Nanobody variants against a VOC family protein

The target is a VOC family protein from Alphaproteobacteria: MGEGTHVAFRVENRAMVHAFHAAGLRAGGKDNGAPGLRPRYGASYYAAFILDPDGINVEAVCYAMEEPSASVDGDAP

The starting nanobody, numbered sequentially along its chain: DVQLVESGGGLVQAGGSLRLSCAASGFGLSNNMLYWGRQAPGKGREWVSFIITRIMATAYASSVKGRFTISRDNAKNTLYLQMNNLKPEDTALYYCAKNNAGSLSYGDVSWGQGTQVTVSS

The predicted pose of the binder on its target:
């Protein structure tokens, strides 16, 4: 069975999660979870899911909040 | 040993086209997330396009959608970025990268040294 088989890709931001979902649907995958927060996995867990034709659950997930670039706090060298 | 080597950059006038290549070695393209990113001088790195090879899903950043096309050739183990209708704001160092299941952060991504694209007005 394909149930329980899961491949996840961590992406940098929420825009990539949305892009993943739209692209997966265009490629013939089936919607298995629209882009959105999944609070039970963490406050900032933002993910989308596509079932591929073999029944594999493919996920894109990011932990970054959607924000303007000016709100990024980093102590870069 | 994993290597990604970009080529095909250069100087081009606005409105022109270039095709970038990313030759991969040490891994096959299947079952990966592969992407192009770019970094303009004095700016942070941004994603441009990605492909999820398992499902042949392709995606583009809004700034390049309709102008750029990502593709791959498994026989040549090479990822491509066709760039049309180039604009001066596309000027950047372009790099390819791969991601397995996990993070796109610097420490979790294999990426190349980049190829320079300069678009003159």
């Amino acid at each position: 069975m394909g149930e329980g088989t899961h491949v996840a890709f961590r992406v940098e931001n929420r825009a990539m999660v949305h892009a993943f979902h739209a692209a997966g649907l265009r490629a013939g995958g089936k919607d298995n979870g629209a882009p959105g927060l999944r609070p039970r996995y963490g406050a900032s867990y933002y993910a989308a899911f596509i079932l591929d034709p073999d029944g594999i659950n493919v996920e894109a997930v990011c932990y970054a909040m959607e924000e303007p670039s000016a709100s990024v706090d980093g102590d870069a060298p | 040993d994993v290597q990604l080597v970009e080529s095909g950059g250069g100087l081009v006038q606005a409105g022109g086209s270039l095709r970038l290549s990313c030759a991969a070695s040490g891994f096959g393209l299947s079952n990966n997330m592969l992407y192009w990113g770019r970094q303009a001088p004095g700016k942070g790195r941004e994603w441009v396009s990605f492909i999820i090879t398992r499902i042949m899903a392709t995606a583009y950043a809004s700034s390049v959608k309709g102008r750029f096309t990502i593709s791959r050739d498994n026989a040549k183990n090479t990822l491509y970025l066709q760039m049309n209708n180039l604009k001066p704001e596309d000027t950047a160092l372009y790099y390819c990268a791969k991601n397995n299941a996990g993070s796109l952060s610097y420490g979790d991504v294999s990426w190349g040294q980049g190829t320079q694209v300069t678009v003159s007005s």

Nothing is measured in a lab here; the structures and the effect of each change are computed predictions.

Step 1 makes A57M/N99D in the binder. A57 in CDR2 rests on target helix residue A23, and N99 in CDR3 hydrogen-bonds to the target R10 backbone. The pair is predicted to be strongly deleterious, so the start remains the baseline. No reliable pose emerges; crowding at 57 or a poorly solvated charge at 99 could be responsible.

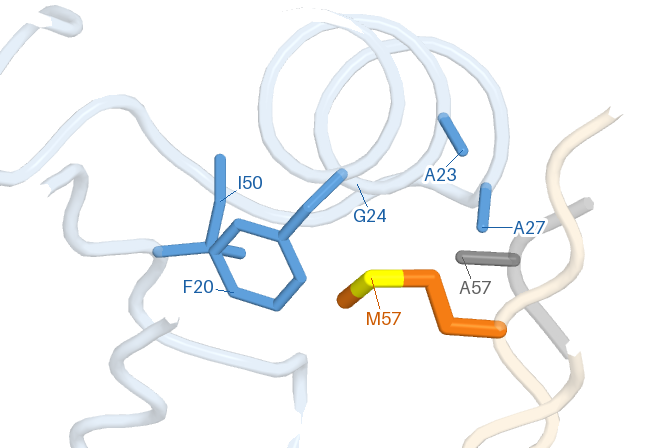
A57M near target F20, A23 and G24, with the old side chain gray, the new one orange and target residues blue. Each close-up shows one of several predicted models, with close polar atoms joined by dashes; the text goes by what most predictions agree on, which may be fewer bonds.

Step 2 is T58I/A101P. The T58 backbone hydrogen-bonds to target R26, while A101 grazes target A8 and F9. The predicted effect is neutral, and neither change is kept. P101 lies against target F9, and I58 retains the bond, as expected of a backbone contact.

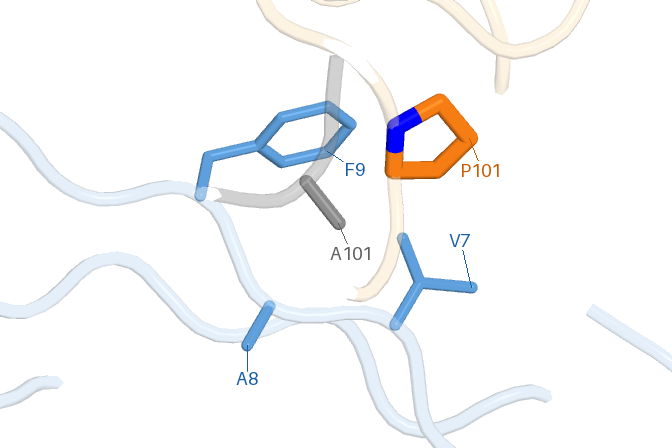
A101P beside target V7, A8 and F9.

Step 3 tries I55K/N99Q, where I55 in CDR2 leans on target D52 and N99 bonds to the target R10 backbone. Predicted affinity is much lower. The binder cannot be placed with confidence, perhaps because position 55 needs a nonpolar side chain despite the nearby acid.

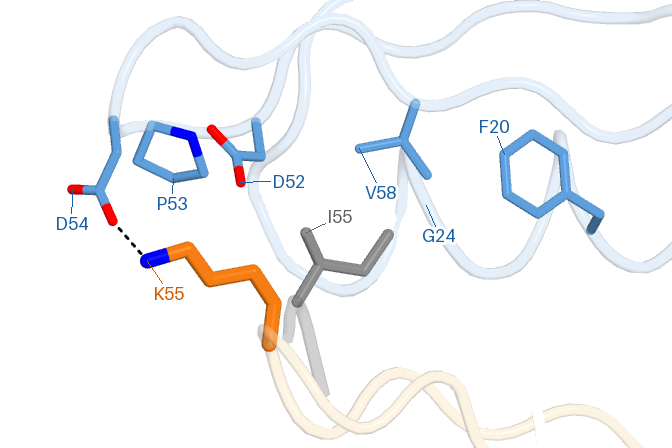
I55K among target F20, D52 and V58.

Step 4, M56H/N99H, alters a residue that only brushes target A27 along with the partner of the target R10 backbone. Predicted affinity is about the same, and the baseline stands. Each histidine reproduces its predecessor's contact, which may explain the tolerance.

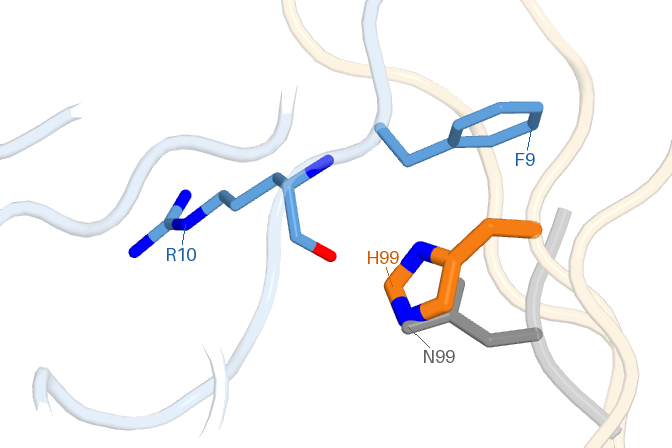
N99H next to target F9 and R10.

Step 5 introduces M33W/A57L. M33 in CDR1 contacts target F9 and V11, and A57 meets target A23. This is predicted to be deleterious. W33 additionally reaches target M16, F20 and A60, and L57 adds target F20 and G24, but binder I52 loses target F9. The added bulk may displace existing packing.

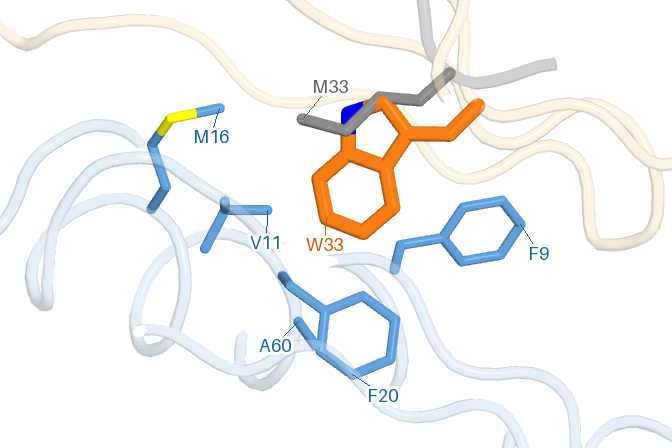
M33W with target F9, V11, M16, F20 and A60.

Step 6 combines I55K/A59I, at residues touching target D52 and A19 respectively. Modelled affinity falls sharply, and no trustworthy pose results. I55K is shared with step 3, making it a suspect, though it is not tested alone.

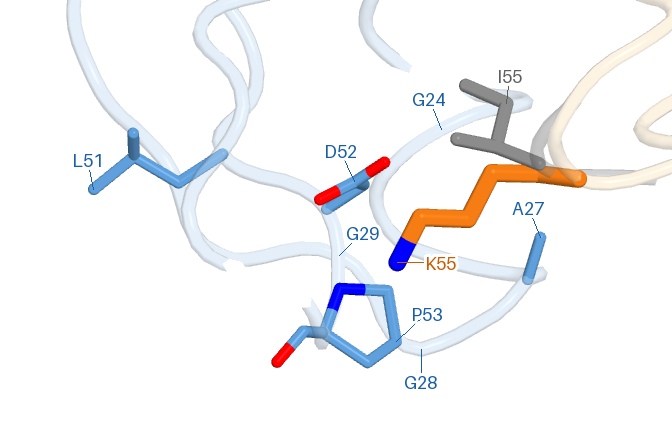
I55K near target A27 and D52, with the variant laid onto the earlier design's pose.

Step 7 is I52Y/G102Y. I52 sits against target F9 and F20, and G102 forms a backbone-to-backbone hydrogen bond with target strand residue A8. The pair is predicted to be neutral and is set aside. Y52 trades target F20 for V58, and Y102 bonds to the target H6 backbone instead. Binder I55 gains target A27, while M33 loses target V11 and F50 loses target M16, so gains and losses plausibly cancel.

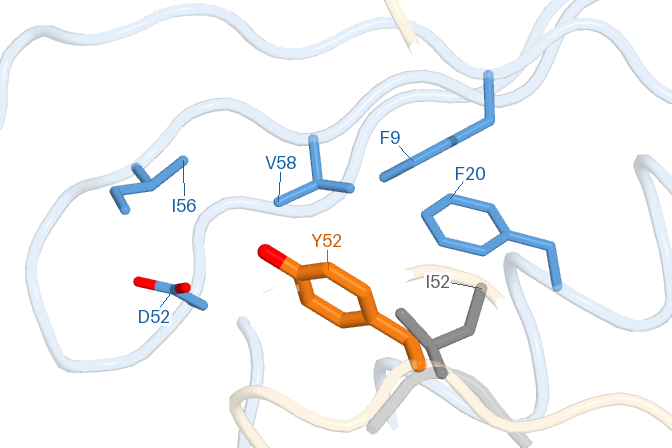
I52Y among target F9, F20 and V58.

Step 8 makes F50S/I55D. F50 covers target helix residues M16, A19 and F20, and I55 adjoins target D52. Predicted affinity is far lower, with no dependable pose. Serine probably leaves the nonpolar patch uncovered, and aspartate may repel target D52.

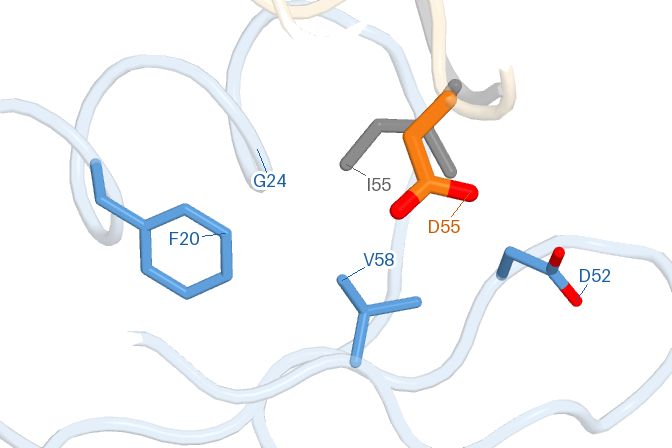
I55D near target F20, D52 and V58, with the variant overlaid on the earlier design's pose.

Step 9 tests N32A/N99Q. N32 has only a glancing contact with target F9, and N99 bonds to the target R10 backbone. The pair is predicted to be beneficial and becomes the baseline. A32 stays peripheral, whereas Q99 keeps the bond and also packs against target F9 and R10. Its extra reach may help, although N32A could contribute. This casts further suspicion on K55 in step 3.

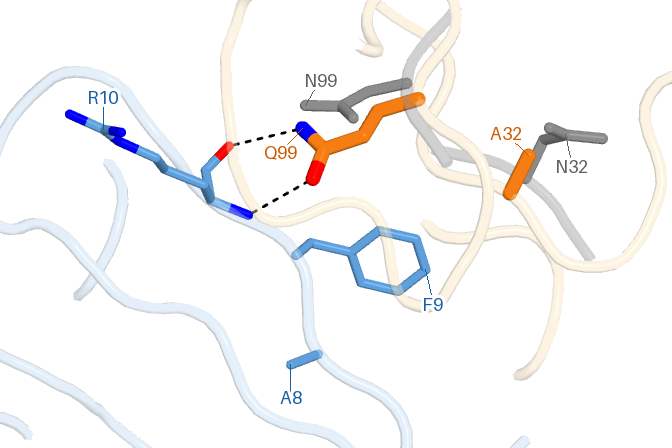
N99Q and N32A beside target A8, F9 and R10.

Step 10 is T58F/Y106F. The T58 backbone bonds to target R26, and Y106 in CDR3 lies on target E12. Predicted affinity is higher, and both changes carry forward. F58 only skims target A23 and D75 in this model, but F106 settles against target A8, F9, R10, V61 and Y63. Binder Y35 gains a hydrogen bond to target E12 and contact with target M16, R54 reaches target V58, and R45 loses its salt bridge to target E12. Shedding the hydroxyl may let ring 106 occupy a less polar site.

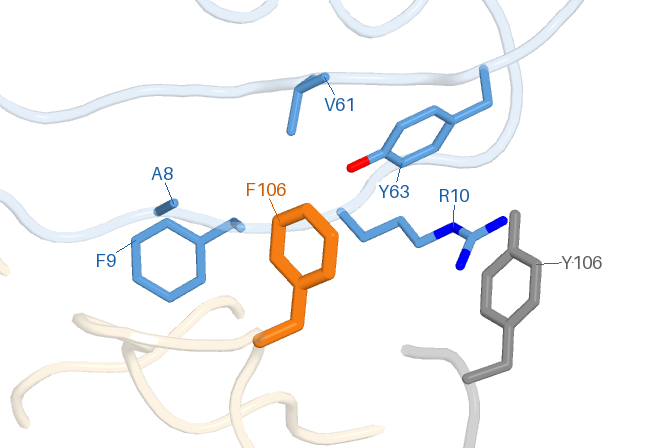
Y106F with target F9, R10, V61 and Y63, the old binder laid onto the new pose.

Step 11 applies F50M/I52W to the residues that together cover target F9, M16, A19 and F20. The prediction is strongly deleterious. The binder shifts: M50 retains only target F20, and W52 moves to target D52 and V58. R54 gains a salt bridge to target D54, but M33 and Y35 lose contacts. The original shapes seem to hold the binder in register.

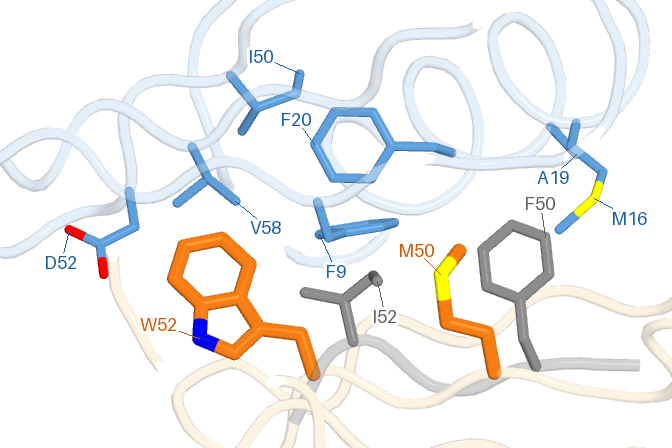
F50M and I52W among target F9, M16, F20, D52 and V58.

Step 12 tries F58T/S103F. F58 lightly touches target A23 and D75, as S103 does target H6. Computed affinity is lower. T58 bonds through its backbone to target R26, F103 finds no stable partner, Y35 loses its bond to target E12, and R54 loses packing against target D52 and V58. This partly undoes step 10, hinting that F58 supports those contacts indirectly.

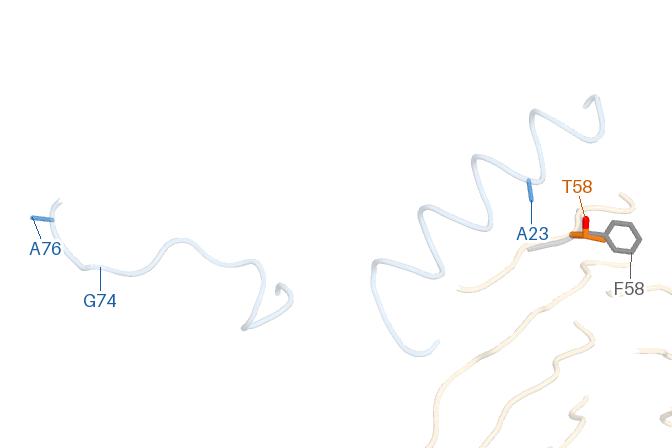
F58T near target A23, G74 and A76.

Step 13 is Y35N/M56V. Y35 in CDR1 bonds to target E12 and rests against it and target M16, while M56 grazes target A27. A large drop in affinity is predicted. V56 remains marginal, N35 hardly reaches target M16, and binder R54 and I55 lose packing, though K65 gains target D75. Asparagine is probably too short to replace tyrosine.

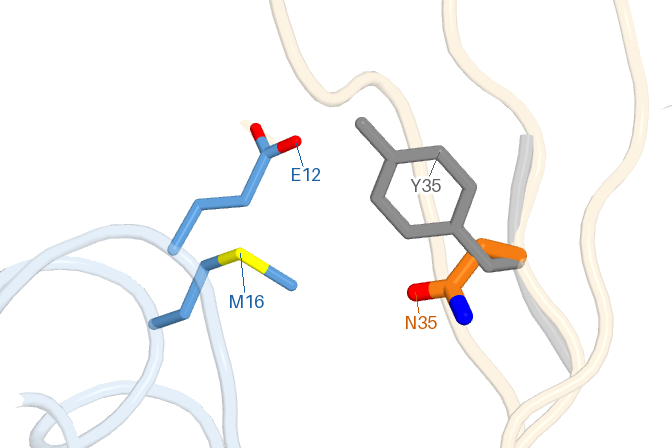
Y35N facing target E12 and M16.

Step 14 makes I55L/N100D. I55 now contacts target F20, I50 and D52, and N100 brushes target F9. Predicted affinity rises, giving a new baseline. L55 keeps those partners and adds target V58, while D100 only skirts target A8 and F9. Leucine's branching may fit this mostly nonpolar pocket better, but neither change is isolated.

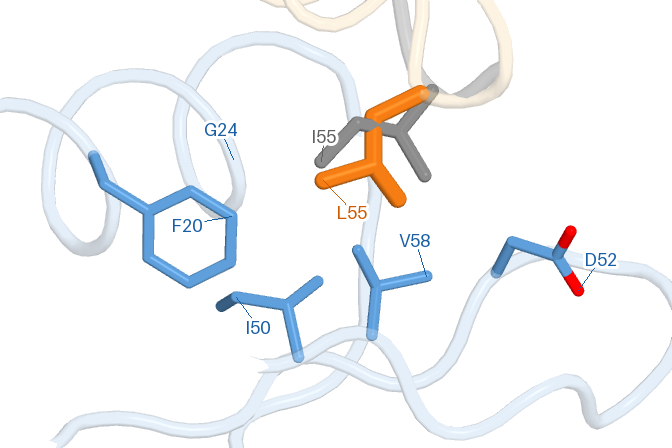
I55L among target F20, I50, D52 and V58.

Step 15 introduces A32M/G102F. A32 is just within reach of target F9, and G102 pairs with the target A8 backbone. The changes are predicted to be deleterious. Both contacts persist, but Y35 loses packing against target E12 and F106 against target A8. Larger side chains may nudge the loops, outweighing relief of a like-charge approach between binder K65 and target R26.

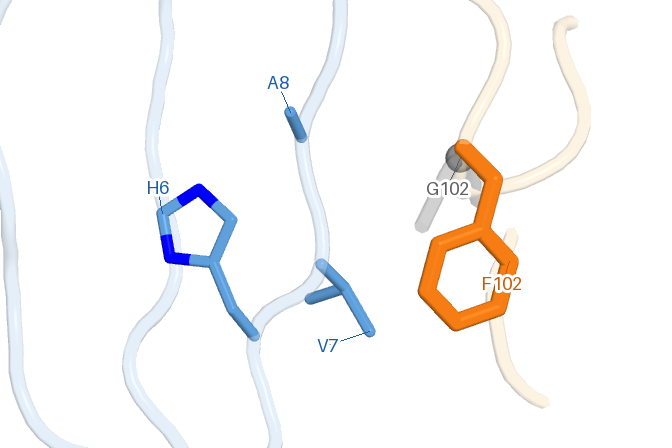
G102F alongside target H6, V7 and A8.

Step 16 is R54P/G102K. R54 forms a salt bridge with target D52 and lies across target I56 and V58; G102 bonds to target A8. Modelled affinity is much lower. K102 preserves the backbone bond, but P54 scarcely meets target D52, and L55 loses target F20 and V58. Proline removes the charge and may also distort CDR2.

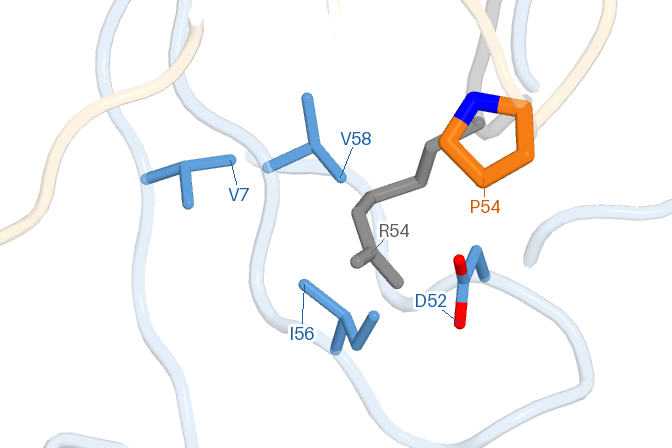
R54P near target D52, I56 and V58.

Step 17 tests F50A/A101R. F50 spans target M16, A19 and F20, and A101 now nestles against target V7 and F9. The pair is predicted to be highly deleterious, and the binder's placement is uncertain. Removing the ring or pushing a long, charged side chain against nonpolar residues could each account for this.

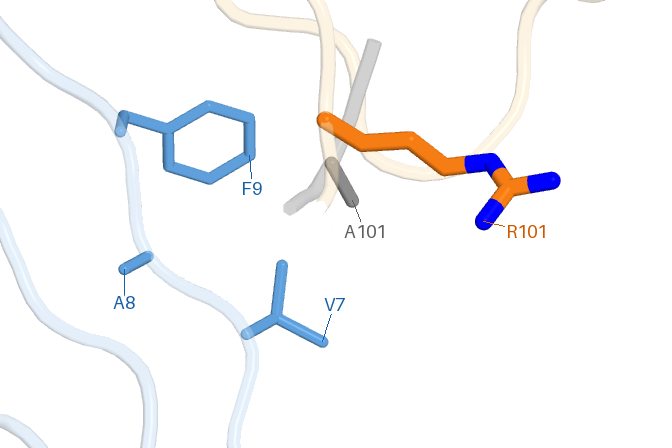
A101R beside target V7, A8 and F9.

Step 18 makes Y35R/L55V. Y35 engages target E12 and M16, and L55 contacts target F20, I50, D52 and V58. Predicted affinity drops steeply. R35 forms a salt bridge with target E12 and bonds to the target R10 backbone, but leaves target M16, while V55 loses target F20 and I50. The new polar contacts apparently cannot replace the lost packing.

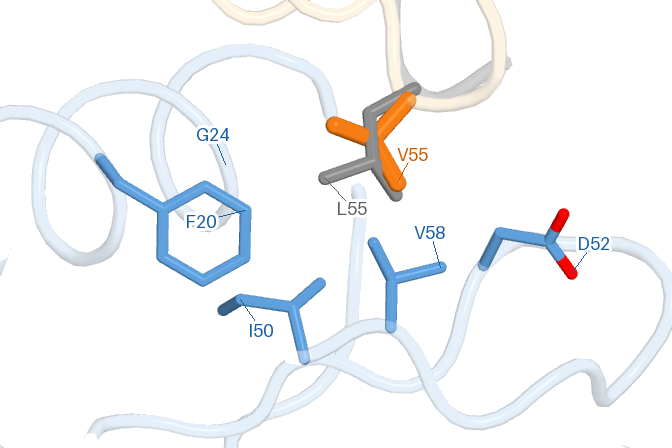
L55V with target F20, I50, D52 and V58.

The best design carries N32A/I55L/T58F/N99Q/N100D/Y106F, with a confidently modelled interface and much higher predicted affinity than the start: DVQLVESGGGLVQAGGSLRLSCAASGFGLSNAMLYWGRQAPGKGREWVSFIITRLMAFAYASSVKGRFTISRDNAKNTLYLQMNNLKPEDTALYYCAKQDAGSLSFGDVSWGQGTQVTVSS

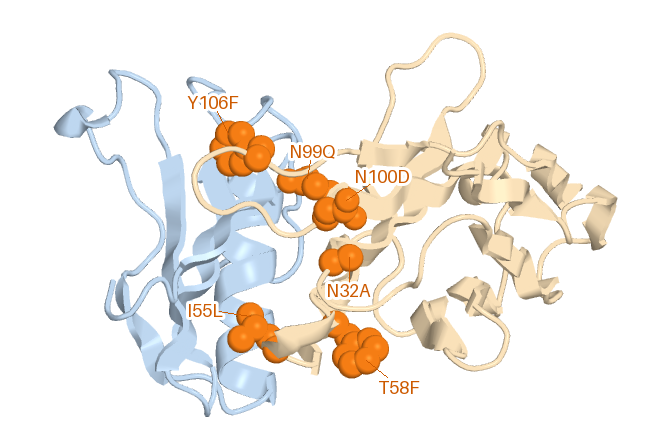
The final complex, target pale blue and binder pale orange, with side chains that differ from the start as orange spheres.

The predictions favor well-fitted nonpolar side chains: binder W47, F50, A57 and A59 along the target helix from M16 to A23, M33 and I52 around target F9, leucine at 55 between target F20, I50 and V58, and phenylalanine at 106 against the target strands. The favored polar contacts are R54 to target D52, Y35 to target E12, Q99 to the target R10 backbone, and backbone bonds from G102 to target A8 and, in the final model, F58 to target R26.

Because changes come in pairs, single-position preferences remain inferences. The predictions disfavor variants that remove the rings at 35 or 50, put charge or valine at 55, put proline at 54, or enlarge 57. Extra contacts from bulky or charged residues are not favored when they cost the existing packing.